Scientist: The target is a putative ModE family transcriptional regulator from Pseudomonadota: MMNDPRISLRLHFESGLTFGRGKADLLQAIDEEGSISAAGRRMGMSYRRAWSLVEEMNLHFATPLVDSSRGGAKGGGAQLTERGRQALSDYRALEALLRDQGAGLLARLRGSQRSASS

The starting antibody Fv is: VH: EVQLQQSGPELVKPGASVKISCKTSGYTSTAYFMYWVKQSLGKSLEWIGGNSPGKDEATYKQFFKGKATLTVDKSSSTAYMELRSLTSEDSAVYYCARDDHDDETVDYFWGQGTSVTVSS VL: DIVMTQSQKFMSTSVGDRVSVTCKSSQNVDFEVAWYQQKPGQSPKALIYSASNRQSGVPDHFTGSGSGTDFTLTISNVQSADLAEYFCQQELQMIDTFGGGTKLEIK

Modelled complex:
């Protein structure tokens, strides 16, 4: 059996911020790697891009999602704030809700796909 | 479409200052990095410095500290670079540029360039 | 500072050829290299970011490759419109540096 279609979820906030899988994956990578640089490498994302996305999220939420004030002069080191963990958790819960509640619809859409010739 | 429109050519005397503007129009990302580049005739590109929306202070390449001052007027979407104490070595084309970042893509935009000629 | 070196200042080629422009960084920059094209009298135009990702609207005969310290821009099936100077740029840090450029001539 073929797998269900992949869902791409992106939130559009009134502030102009968009928040989708890439930002959620970046937050998770930061949480697991302990630095923005390492998180970017894991995702195949440049440091400048990873840093810009973190800066954007920190500017648009009432309190920062990522704390990179560790360490002093050398830089490095980053971790999610309590708000950052909540934002990641909420986004993942929305993804799960769509997958779980939409399972029948996804299966019907999958079953309507043109069959591979072999 | 995104456009970076730079102010026009400058002919100035040694010792003077010049301020170049760069106005952004069109839809842009809120995750971006804005920077300035110098290109002397027949030479490579030299990065001068840059800003991001989350920092009030610009970052400068060491050679350009004291020579260039970068500012942003967010209400007009206009970035500025001031070059001070001009000499013939400052004669060049100056570009503003930005990288706009998104979950899925990066887009690069460059201004048309501003020619600065310092003549004695 | 991270130095980006393009050892060939000039390259001469013919329409239909395959040419490779090389760039070496003074230290490991992972995949954080961009490539730019500058035609005479024009501003630079981004071709490649993150070593191998083509910018939107860039023809697929431009291919970026490499990681670490050695990077290559390959132009397959060269066309007359590819007459330009090509620059590499590292983006690892917030302070960028550019290679010295490689001028591609069509003979």
């Amino acid at each position: 059996m073929m797998n269900d279609p992949r869902i791409s979820l992106r939130l559009h906030f009134e502030s102009g911020l968009t928040f989708g899988r890439g930002k959620a994956d970046l937050l998770q990578a930061i949480d697991e790697e302990g630095s923005i640089s390492a998180a970017g490498r894991r995702m195949g994302m440049s440091y400048r891009r990873a840093w810009s996305l973190v800066e954007e999220m920190n500017l648009h939420f009432a309190t920062p999602l990522v704390d990179s004030s560790r360490g002093g002069a050398k830089g490095g080191g980053a971790q999610l704030t309590e708000r950052g963990r909540q934002a990641l958790s909420d986004y993942r819960a929305l993804e799960a809700l769509l997958r779980d509640q939409g399972a029948g619809l996804l299966a019907r859409l999958r079953g309507s796909q043109r069959s591979a010739s072999s | 479409e995104v456009q970076l429109q730079q102010s026009g050519p400058e002919l100035v005397k040694p010792g003077a200052s010049v301020k170049i503007s760069c106005k952004t129009s069109g839809y842009t990302s809120t995750a971006y990095f804005m920077y300035w580049v110098k290109q002397s005739l027949g030479k490579s590109l030299e990065w001068i410095g840059g800003n991001s929306p989350g920092k009030d202070e610009a970052t400068y390449k060491q050679f350009f500290k004291g020579k260039a001052t970068l500012t942003v007027d967010k209400s007009s979407s206009t970035a500025y670079m001031e070059l001070r104490s001009l000499t013939s070595e400052d004669s060049a084309v100056y570009y503003c540029a930005r990288d706009d970042h998104d979950d899925e893509t990066v887009d690069y935009f460059w201004g048309q360039g501003t020619s600065v000629t310092v003549s004695s | 500072d991270i130095v980006m070196t393009q050892s060939q200042k000039f390259m001469s080629t013919s329409v239909g050829d395959r040419v490779s422009v090389t760039c070496k960084s003074s230290q490991n920059v992972d995949f954080e290299v961009a490539w730019y094209q500058q035609k005479p009298g024009q501003s630079p135009k981004a071709l490649i970011y993150s070593a191998s990702n083509r910018q939107s609207g860039v023809p697929d005969h431009f291919t970026g490759s490499g990681s670490g310290t050695d990077f290559t821009l390959t132009i397959s099936n060269v066309q007359s419109a590819d007459l330009a100077e090509y620059f590499c740029q590292q983006e690892l840090q917030m302070i960028d540096t550019f290679g010295g450029g490689t001028k591609l001539e069509i003979k």

Every structure and effect on binding here comes from computation rather than measurement.

Numbering each chain sequentially, and marking only antibody residues heavy or light, what do heavy K55R and H101Y do?

Colleague: Heavy Lys55 grazes the target's Glu55, and heavy His101 rests against Arg49 and Ser52. The calculation favors this design, making it the baseline. Heavy Arg55 forms a backbone hydrogen bond with Glu55, while heavy Tyr101 keeps the ring contacts and hydrogen-bonds to Arg48. Either addition could explain the gain.

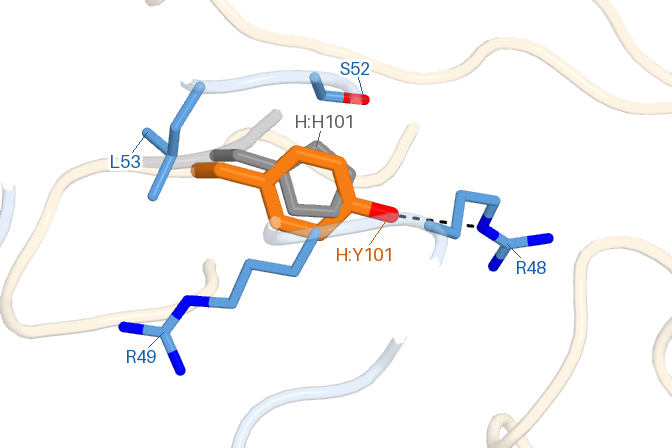
Heavy H101Y, old side chain gray and new orange, with target Arg48, Arg49, Ser52 and Leu53 in blue. Only one of the repeated predictions is pictured each time, with dashes for its possible hydrogen bonds; the text goes by what most predictions agree on, which may be fewer bonds.

Scientist: What about heavy Y32I with light E32Q and S50R?

Colleague: Heavy Tyr32 brushes Ser52, light Glu32 hydrogen-bonds to the Ser46 backbone, and light Ser50 skims Gly44. The prediction puts this design behind. Heavy Ile32 grazes Glu56, light Gln32 bonds to the Gly44 backbone, and light Arg50 lands near Arg49. Removing an acid and adding a positive charge probably suits this basic surface poorly.

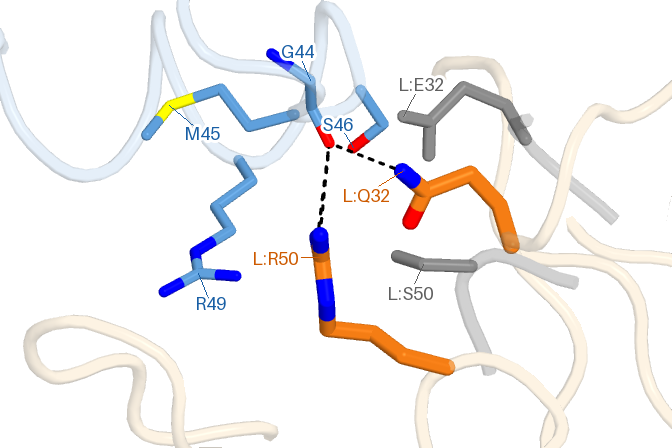
Light E32Q and S50R with target Gly44, Met45, Ser46 and Arg49.

Scientist: And light L92W with Q93G, in CDR-L3?

Colleague: Light Leu92 just reaches Ser46 and Tyr47, and light Gln93 has no lasting contact. The pair is computed to be favorable and is kept. Light Trp92 finds no stable partner here and light Gly93 only grazes Tyr47 and Arg48, so their contacts explain little. The benefit may be indirect, as light Phe31 settles against Arg41 and Met45.

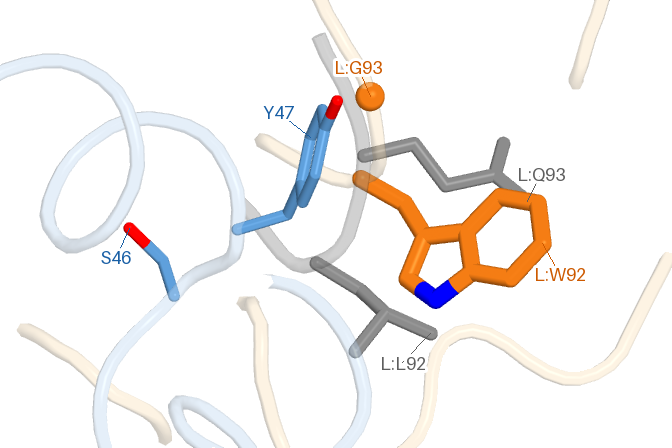
Light L92W and Q93G with target Ser46 and Tyr47.

Scientist: What does light M94W do alone?

Colleague: Light Met94 lies against Arg48 and Trp51. The mutation comes out ahead in the prediction and joins the baseline. Light Trp94 covers both and also Tyr47. Its broad ring likely fits this aromatic patch well enough to outweigh lost heavy-chain bonds to Glu55 and Arg48.

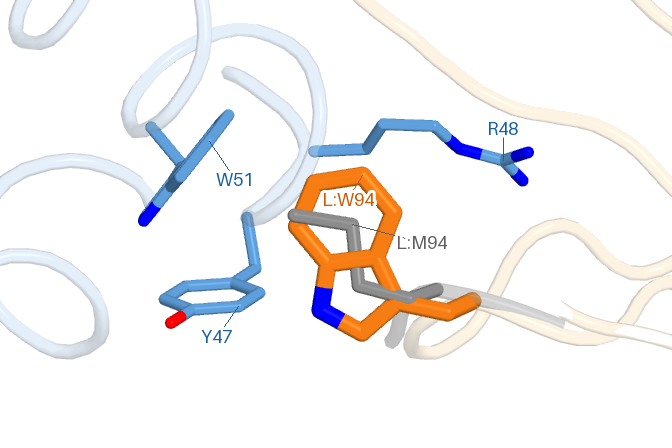
Light M94W with target Tyr47, Arg48 and Trp51.

Scientist: How do heavy D99E, D103E and V106E fare in CDR-H3?

Colleague: Heavy Asp99 lacks a steady partner, heavy Asp103 pairs with Arg10 and touches Gly22, Lys23 and Arg49, and heavy Val106 leans on Arg49. Favored by the calculation, all three carry forward. Heavy Glu99 forms a salt bridge with Arg48, and heavy Glu106 with Arg49. Heavy Glu103 keeps Arg10 and hydrogen-bonds to the backbone of Gly20, Gly22 and Lys23. Longer reach and added negative charge plausibly help, though no mutation can be singled out.

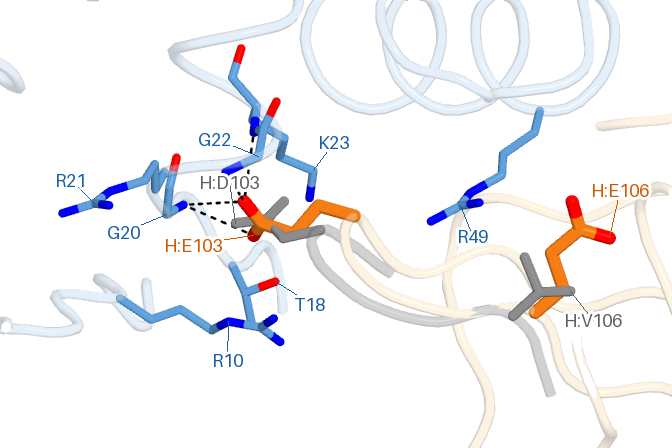
Heavy D103E and V106E with target Arg10, Gly20, Gly22, Lys23 and Arg49.

Scientist: What about heavy E104D?

Colleague: Heavy Glu104 makes a backbone hydrogen bond with Arg49. The prediction is essentially unchanged, so the baseline stays. Heavy Asp104 keeps that bond and pairs with Arg10, perhaps adding little because neighboring acids already engage that arginine.

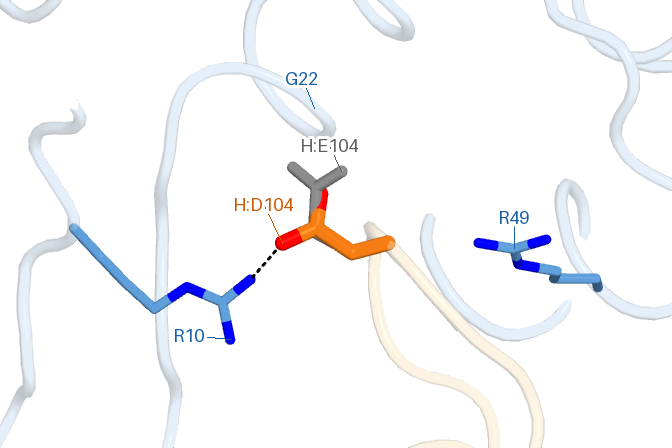
Heavy E104D with target Arg10, Gly22 and Arg49.

Scientist: And heavy F33Y with light F31W?

Colleague: Heavy Phe33 sits against Arg48, while light Phe31 spans Arg41, Gly44, Met45 and Ser46. The calculation disfavors the pair. Heavy Tyr33 still meets Arg48, but light Trp31 loses Ser46. The larger side chains may fit less well, though either could be responsible.

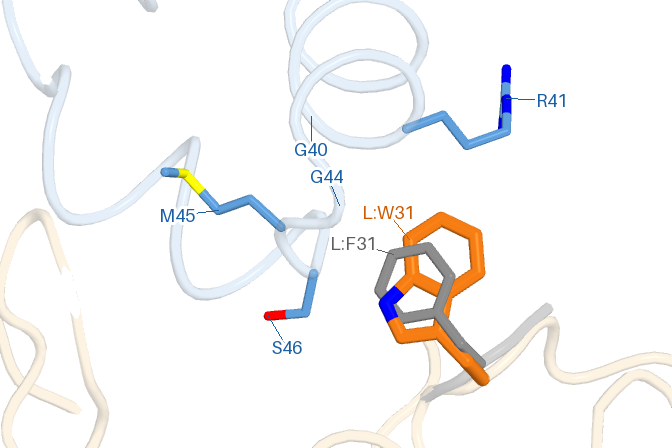
Light F31W with target Arg41, Gly44, Met45 and Ser46.

Scientist: What happens with heavy Y27L, Y32M and T105N?

Colleague: The original residues only brush Gly16, Ser52 and Arg49, respectively. This design is computed to be unfavorable. Heavy Leu27 loses its contact, and the other two remain marginal. Elsewhere, heavy Asp102 loses its Arg10 salt bridge and heavy Glu103 its Gly22 hydrogen bond, suggesting that CDR-H3 is disturbed.

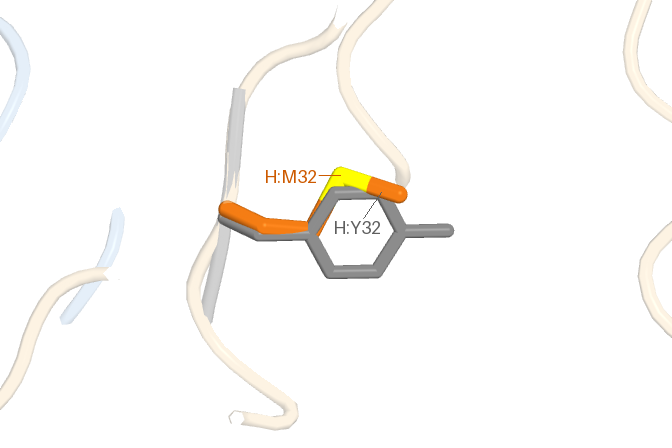
Heavy Y32M, with no target residue near enough to draw.

Scientist: How about heavy Y32R and D102S with light D30E?

Colleague: Heavy Tyr32 grazes Ser52, heavy Asp102 pairs with Arg10, and light Asp30 with Arg41 and Lys74. The design comes out about level in the prediction and is not kept. Heavy Arg32 and light Glu30 preserve their contacts. Heavy Ser102 gives up Arg10, but heavy Glu104 picks it up, which may compensate.

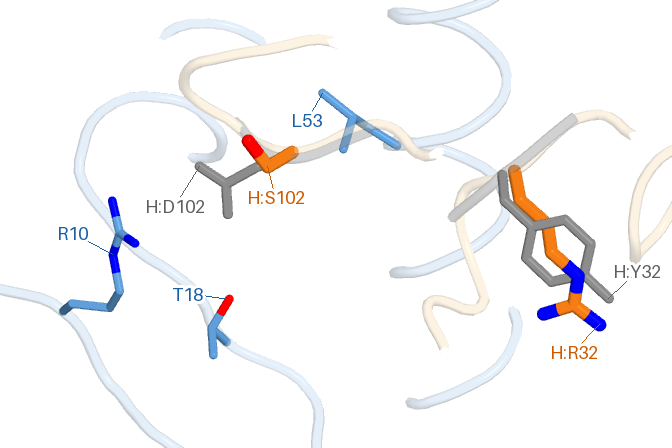
Heavy D102S and Y32R with target Arg10, Thr18 and Leu53.

Scientist: What do heavy G54A, E103D and E104D do?

Colleague: Heavy Gly54 skims Trp51 and Glu55, heavy Glu103 holds Arg10 and the backbone around Gly22, and heavy Glu104 bonds to Arg49. The combination falls behind in the prediction. Heavy Ala54 rests on Glu55, and heavy Asp103 keeps its backbone bonds but moves its salt bridge to Lys23, while heavy Asp104 takes Arg10. Heavy Glu106 loses its Arg49 bridge. Since heavy E104D alone is neutral, the other mutations are likelier causes.

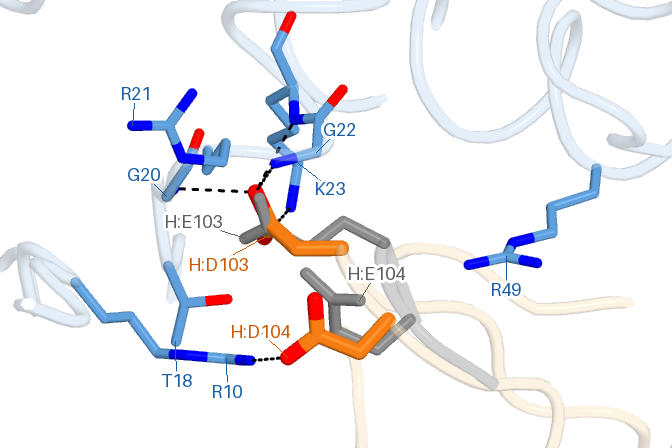
Heavy E103D and E104D with target Arg10, Gly20, Gly22, Lys23 and Arg49.

Scientist: And heavy E103D with light W94M?

Colleague: Heavy Glu103 has those same partners, and light Trp94 covers Tyr47, Arg48 and Trp51. Restoring both starting residues is disfavored by the calculation. Heavy Asp103 keeps its Arg10 bridge but loses Gly20, and light Met94 retains only Tyr47. Reduced reach and reduced coverage may each contribute.

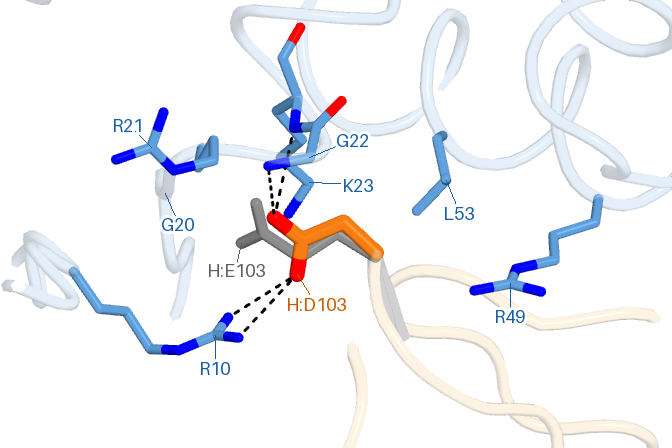
Heavy E103D with target Arg10, Gly20, Gly22, Lys23 and Arg49.

Scientist: What about heavy E103Q with light D30Y?

Colleague: Both acids form salt bridges, heavy Glu103 with Arg10 and light Asp30 with Arg41 and Lys74. The computed effect is unfavorable. Heavy Gln103 preserves the backbone hydrogen bonds and light Tyr30 lies against Arg41, but those bridges vanish. Charge therefore seems to matter at one or both positions.

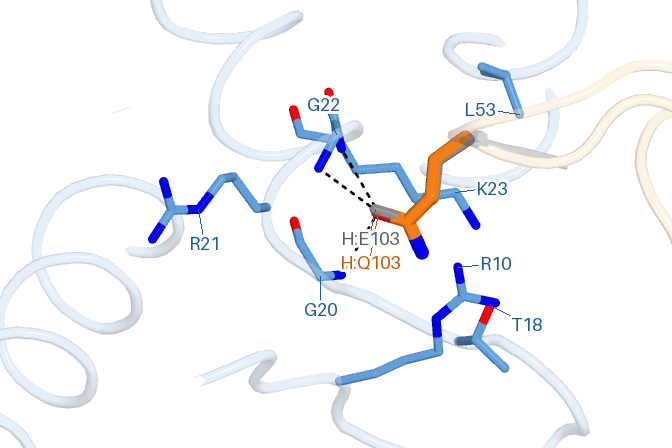
Heavy E103Q with target Arg10, Gly20, Gly22 and Lys23.

Scientist: How does heavy Y32R do by itself?

Colleague: Heavy Tyr32 makes only glancing contact with Ser52. The mutation comes out behind in the prediction. Heavy Arg32 is equally peripheral, yet heavy Tyr101 loses its Arg48 hydrogen bond and heavy Asp102 its Arg10 bridge. Heavy Tyr32 may support CDR-H3, with accompanying mutations offsetting its loss in the earlier arginine design.

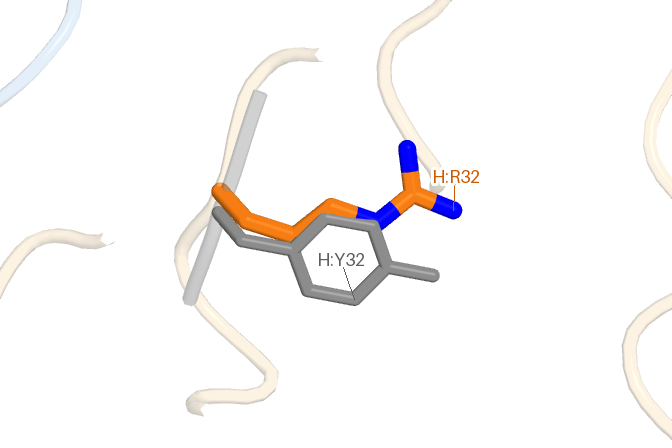
Heavy Y32R, with no target residue within drawing distance.

Scientist: And heavy S29L, T30S and R55K?

Colleague: Heavy Ser29 grazes Glu56, heavy Thr30 hydrogen-bonds to Glu56 and touches His60, and heavy Arg55 lies on Trp51. The calculation finds little difference, and the baseline stands. Heavy Leu29 has no steady contact, heavy Ser30 keeps Glu56 without His60, and heavy Lys55 still meets Trp51. The conservative swaps apparently preserve what matters.

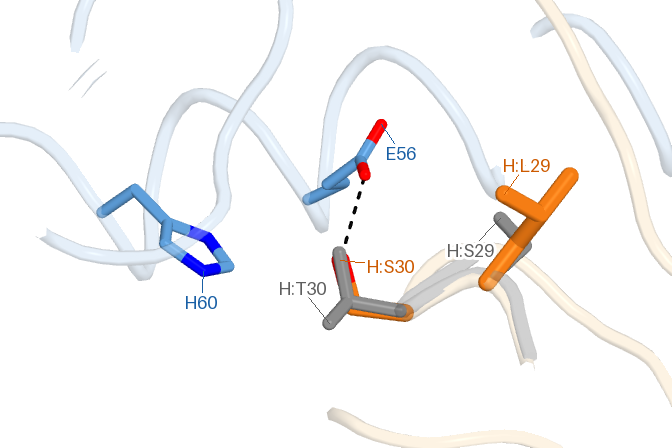
Heavy T30S and S29L with target Glu56 and His60.

Scientist: Which design is best overall?

Colleague: The one carrying heavy K55R, D99E, H101Y, D103E and V106E with light L92W, Q93G and M94W. It comes out far ahead of the start in the prediction, with a confidently modelled interface: VH: EVQLQQSGPELVKPGASVKISCKTSGYTSTAYFMYWVKQSLGKSLEWIGGNSPGRDEATYKQFFKGKATLTVDKSSSTAYMELRSLTSEDSAVYYCAREDYDEETEDYFWGQGTSVTVSS VL: DIVMTQSQKFMSTSVGDRVSVTCKSSQNVDFEVAWYQQKPGQSPKALIYSASNRQSGVPDHFTGSGSGTDFTLTISNVQSADLAEYFCQQEWGWIDTFGGGTKLEIK

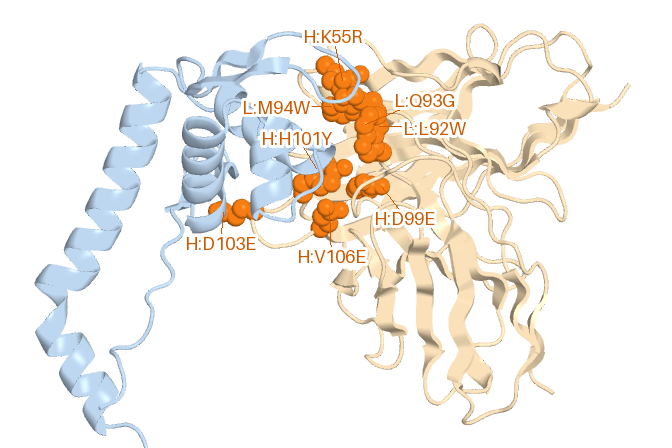
The final complex, target pale blue and binder pale orange, with side chains that differ from the start as orange spheres.

Scientist: So what does this target want from a binder?

Colleague: The predictions favor acids placed to reach its basic residues: heavy Glu99 and light Glu91 and Asp96 at Arg48, heavy Glu106 at Arg49, and light Asp30 at Arg41 and Lys74. Heavy 103 appears to prefer glutamate, which spans Arg10 and the backbone around Gly22, although it never changes alone.

They also favor aromatic packing, most clearly light Trp94 against Tyr47, Arg48 and Trp51, alongside heavy Tyr101, heavy Phe33 and light Phe31. They argue against placing positive charge near Arg49, neutralizing the paired acids at heavy 103 and light 30 together, enlarging both phenylalanines, or replacing heavy Tyr32 merely because it makes so little contact.